Substitutions in a minibinder against an HrcA C-terminal domain-containing protein

The target is the heat-inducible transcription repressor HrcA C-terminal domain-containing protein from Candidatus Parcubacteria bacterium.

Target sequence: MLTKRQEEILKKLIEDYVKLATPISSEFFEKRHKIGISPPTIRLEFQKLTQQGFLEKPYISSGRIPTDKGYRYFVDNLLEEKIFEIEKLIEEKVEEELKFLQNLMKSLAQISKSLILSYLKKEKMVLKEGWEEILKEPEFLNKESVFKFLDFLEEFEGEIEKLKLNSGIKIYIGKENPLKAGKDFTLIVSRMKILNKEGIFALFGPTRMDYNRNIGLIKSLRRYFEKTCQRRS

Starting minibinder sequence: MLLKKLKEVLKILDKLVDNEDSSNYEKEMFKLFTILEWIMEEAQDNDDDKEEVKKLYEEIKEEFPEEWDIFEKEKKKKKKK

All structures here are predicted, and every change in binding is computed from them rather than measured.

The first mutant, N19S, is about as good a predicted binder as the starting design. Asn19 lies in a binder loop and only grazes target Lys106, and the shorter serine makes no lasting contact. So marginal an interaction appears dispensable, and the starting design remains the parent.

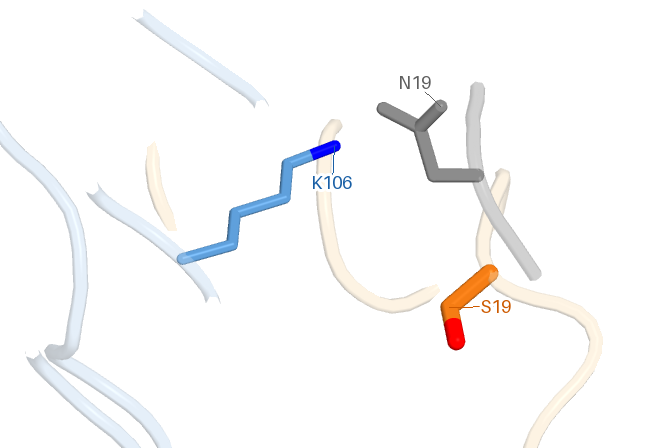
N19S is shown near target Lys106, with the old side chain in gray, the new one in orange and the target residue in blue. In every panel, a dashed line is a polar contact in that particular model; the text goes by what most predictions agree on, which may be fewer bonds.

E8D+K31Q is a poorer predicted binder than the parent. In the binder's first helix, Glu8 forms a salt bridge with target Lys128 and lies against Trp131 and Leu150, although it also sits near the like charge of Glu157. Aspartate, one methylene shorter, loses these contacts. In the second helix, Gln31 keeps the contact that Lys31 makes with target Leu135 and adds a hydrogen bond to the backbone of Phe140. Lost reach at position 8 is the likelier cause, but neither substitution is tested alone.

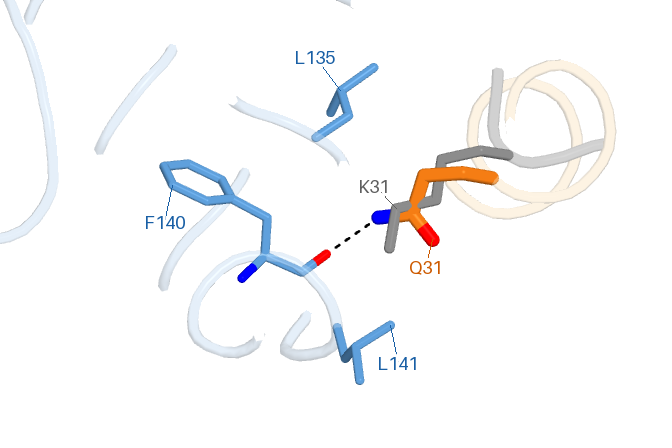
K31Q is shown with target Leu135, Phe140 and Leu141.

M1I gives a far poorer predicted binder. The binder's N-terminal Met1 only brushes target Glu154, yet with isoleucine there the binder can no longer be placed reliably on the target. The contacts do not explain so large an effect.

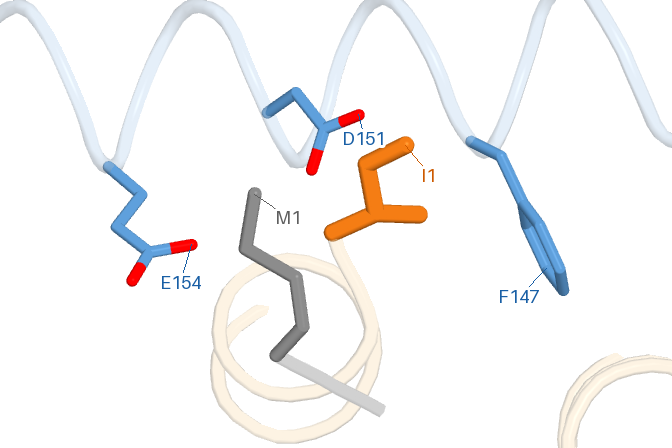
M1I is superimposed on the parent's pose, near target Phe147, Asp151 and Glu154.

With K5E+E8R, the design becomes a much poorer predicted binder. In the parent, Lys5 rests on target Phe147 and Leu150 and pairs with Asp151, while Glu8 pairs with target Lys128. The mutant has no dependable bound arrangement. Each reversal would turn a salt bridge into a meeting of like charges, a plausible cause, though the share of each is unknown.

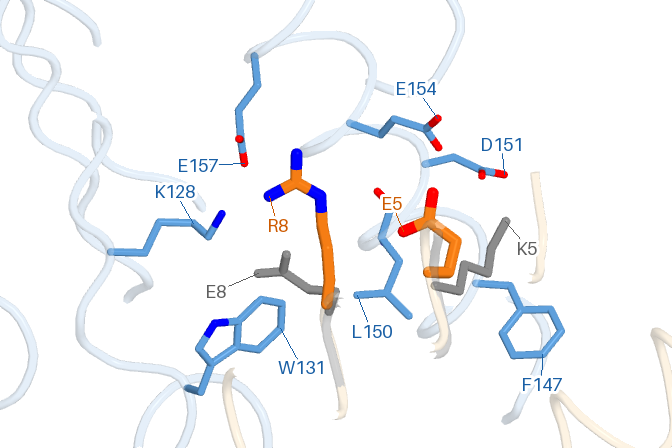
K5E+E8R is overlaid on the parent's pose, with target residues including Lys128, Trp131, Phe147 and Asp151.

M1N+I39V is also a far poorer predicted binder. Ile39, in the binder's second helix, contacts target Phe147 in the parent, whereas the mutant finds no convincing position. Valine may cover the aromatic ring less well, but M1I shows that a change at position 1 can be enough for such a loss.

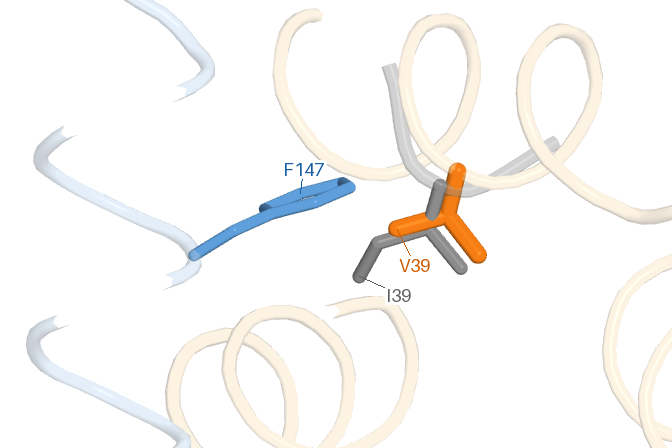
I39V is shown in the parent's pose beside target Phe147.

The single substitution I35V makes a much poorer predicted binder. Ile35 extends from the binder's second helix to target Leu135 and Val146, and with valine the complex is no longer modelled with confidence. Since valine is also hydrophobic and branched, and only one carbon smaller, this patch seems to demand a close fit.

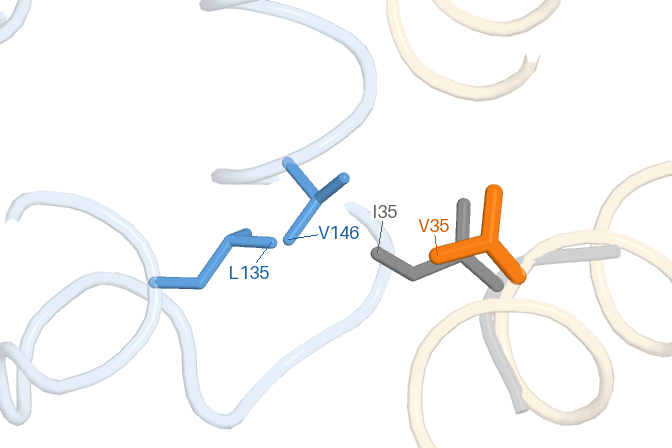
I35V is superimposed on the parent's pose, with target Leu135 and Val146.

M1S+I12A is a better predicted binder and becomes the parent. Ser1 makes a hydrogen bond through its backbone to target Glu154, which methionine hardly reaches. In the first helix, Ala12 still touches target Trp131, as isoleucine does. Nearby, binder Glu8 now lies against target Lys128, and binder Lys11 comes close to that same positive charge. The smaller side chains may let the helix settle closer to the target, but the gain cannot be assigned to either one.

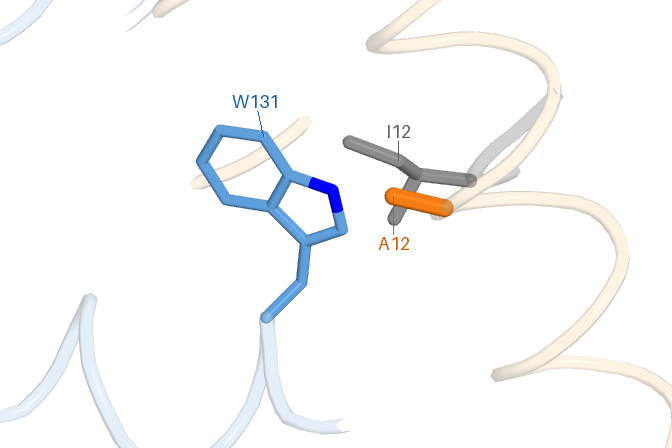
I12A is shown against target Trp131.

Q44K leaves predicted binding essentially unchanged and is not kept. Neither glutamine nor lysine at this second-helix position holds a contact with the target, which probably explains why the added charge matters little.

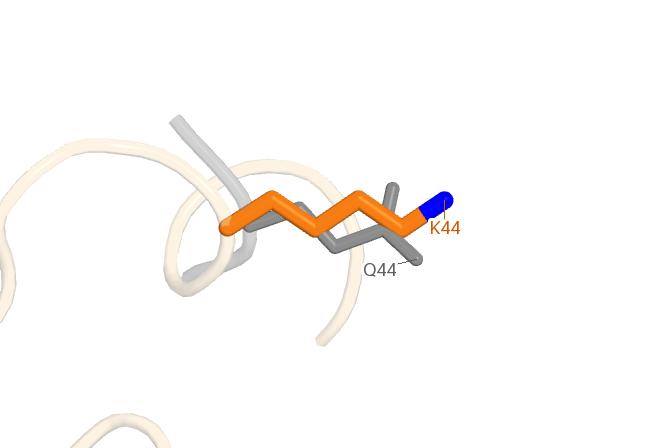
Q44K is shown with no target residue near enough to draw.

A far poorer predicted binder results from I35R. The parent's Ile35 sits against target Leu135 and Val146, while the mutant cannot be positioned with any certainty. A long, charged side chain is presumably costly to bury on this nonpolar patch. Together with I35V, this suggests that the site selects for both shape and hydrophobicity.

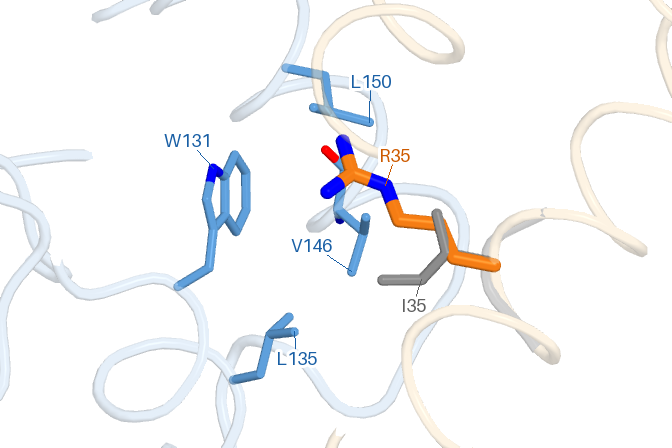
I35R is overlaid on the parent's pose, among target Trp131, Leu135, Val146 and Leu150.

S1F+A12V is a much poorer predicted binder than the parent. The substitutions affect the residues that hydrogen-bond to target Glu154 and touch target Trp131, and no reliable complex emerges. Bulk at binder position 12 is an inadequate explanation, because the starting design accommodates the larger isoleucine. The sensitive N-terminus may be responsible, although this pair does not isolate it.

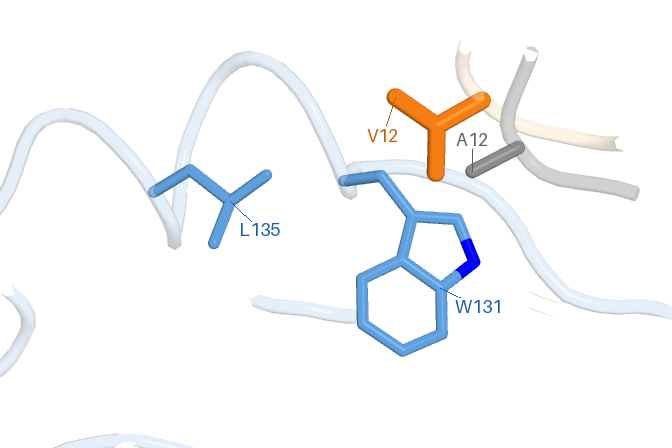
A12V is shown with target Trp131 and Leu135.

E8Y yields a better predicted binder and is carried forward. In the parent, Glu8 contacts target Lys128, Trp131 and Leu150, with a salt bridge to the lysine and a hydrogen bond to the tryptophan, but its charge lies close to Glu157. Tyr8 gives up those polar bonds, keeps the packing and extends it to target Leu153, Glu154 and Glu157. It also hydrogen-bonds to Glu157 and to the backbone of Glu154.

Tyrosine probably suits this site because its ring covers nonpolar surface while its hydroxyl can donate a hydrogen bond to an acid that would repel glutamate. These gains appear to outweigh the losses, which include a hydrogen bond from binder Lys15 to the backbone of target Lys128.

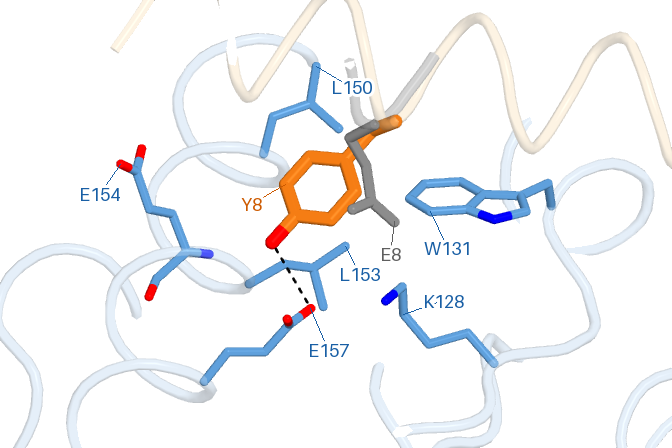
E8Y is shown among target Lys128, Trp131, Leu150, Leu153, Glu154 and Glu157.

The E28A mutant is neither a better nor a poorer predicted binder, so the parent stands. Glu28 in the binder's second helix lies against target Glu132, and alanine preserves the contact. The binder's carboxylate therefore seems to contribute little here.

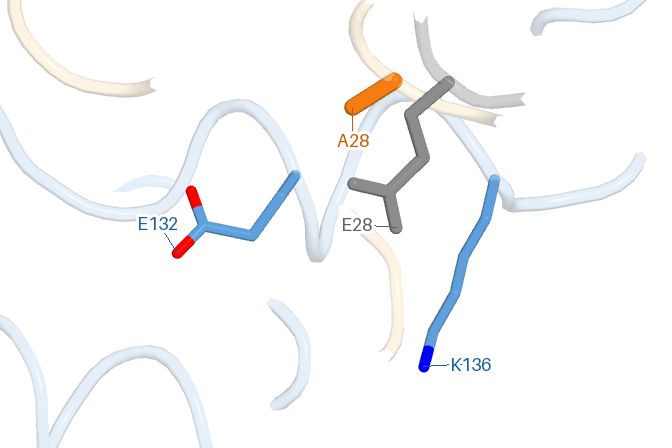
E28A is shown with target Glu132 and Lys136.

K11F is level with the parent as a predicted binder and is not retained. In this parent, Lys11 of the first helix has no persistent contact with the target, and phenylalanine only skims target Lys128 and Trp131. Exchanging the positive charge for a ring apparently adds little.

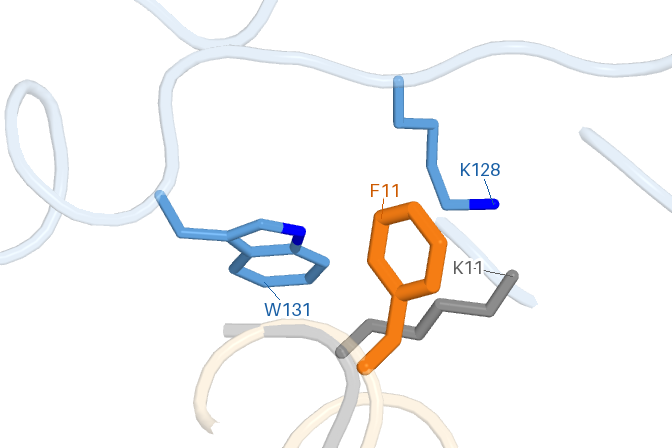
K11F is shown near target Lys128 and Trp131.

At the same position, K11E produces a better predicted binder, which becomes the parent. Where lysine is unengaged, Glu11 forms a salt bridge with target Lys128 and rests against Trp131. Phenylalanine also removes the positive charge without benefit, so the gain probably comes from these new interactions. Target Lys128 thus regains an acidic partner like the one it loses through E8Y, now supplied from one helical turn away.

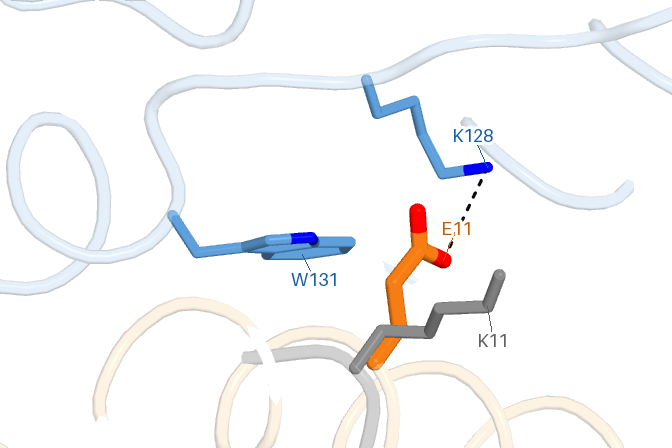
K11E is shown near target Lys128 and Trp131.

E20R+K27E makes no appreciable difference to predicted binding, and the parent is kept. Binder position 20 is in a loop and position 27 in the second helix, and neither engages the target before or after its charge is reversed. A salt bridge between binder Glu41 and target Lys143 disappears at no evident cost, suggesting that it is a minor one.

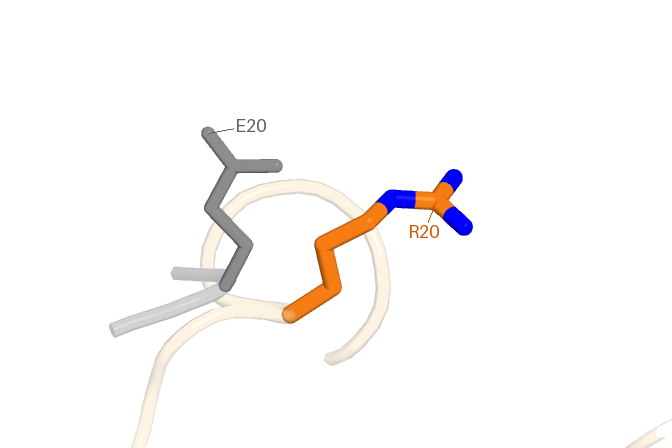
E20R is shown with no target residue close enough to include.

K4R is a comparable predicted binder to the parent and is not adopted. Lys4, in the first helix, lies against target Glu154. Arginine keeps this contact and reaches target Glu157 to form a salt bridge, but it also approaches the positive Lys128, and binder Glu11 loses its contact with target Trp131. The gains and losses plausibly cancel.

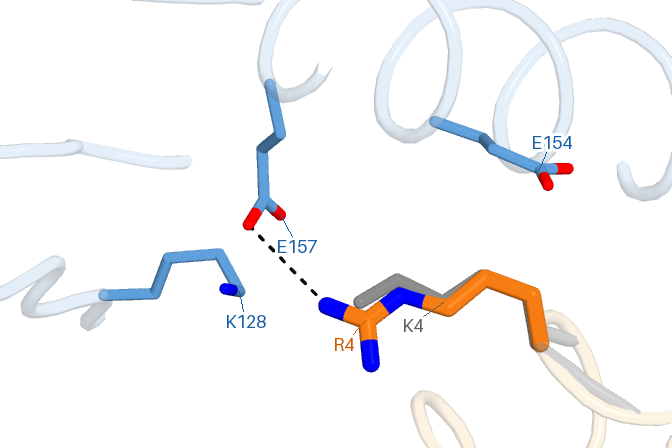
K4R is shown with target Lys128, Glu154 and Glu157.

With Y25F, predicted binding stays about the same, and the parent is unchanged. Neither ring at this second-helix position makes a stable contact with the target, so the hydroxyl appears to have no role at the interface.

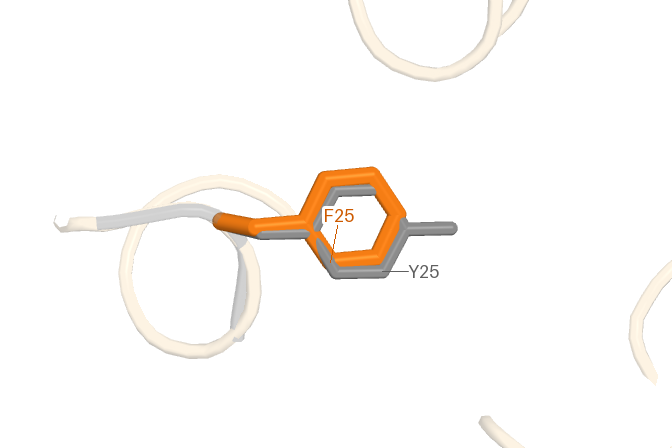
Y25F is shown with no target residue in drawing range.

The best design overall is M1S+E8Y+K11E+I12A, a far better predicted binder than the starting design, with a confidently modelled interface.

Final sequence: SLLKKLKYVLEALDKLVDNEDSSNYEKEMFKLFTILEWIMEEAQDNDDDKEEVKKLYEEIKEEFPEEWDIFEKEKKKKKKK

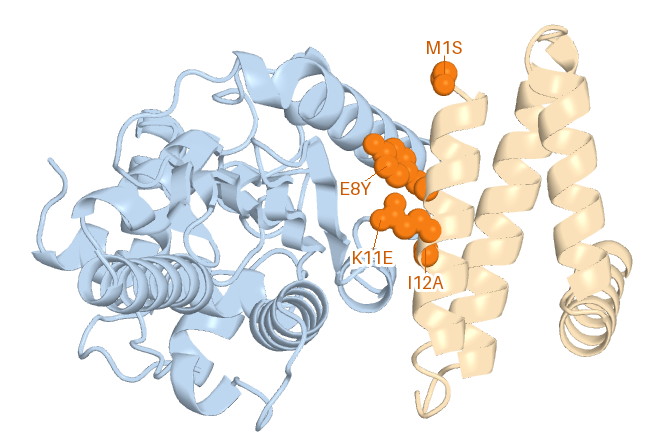
The final complex is shown with the target in pale blue, the binder in pale orange and the side chains of M1S+E8Y+K11E+I12A as orange spheres.

The predictions favor a binder that covers the target's nonpolar surface with two helices and complements the charges around it. On the first helix, they favor tyrosine at position 8, spanning target Trp131, Leu150 and Leu153 and hydrogen-bonding to Glu157, and glutamate at position 11, opposite target Lys128. Binder Lys5 and Lys15 supply positive partners for target Asp151 and Glu129, respectively. The small residues Ser1 and Ala12 of the binder are favored as a pair.

On the second helix, the predictions favor isoleucine at position 35, against target Leu135 and Val146. Binder Trp38, Ile39 and Glu42 gather around target Phe147, with the glutamate also pairing with target Lys143, although none of these is tested alone. Substitutions at binder positions 4, 19, 20, 25, 27, 28 and 44 change predicted binding little. The predictions disfavor valine or arginine at position 35 and isoleucine at position 1. On the weaker evidence of double mutants, they also argue against aspartate at position 8, reversal of the starting charges at positions 5 and 8, asparagine or phenylalanine at position 1, and valine at position 12 or 39.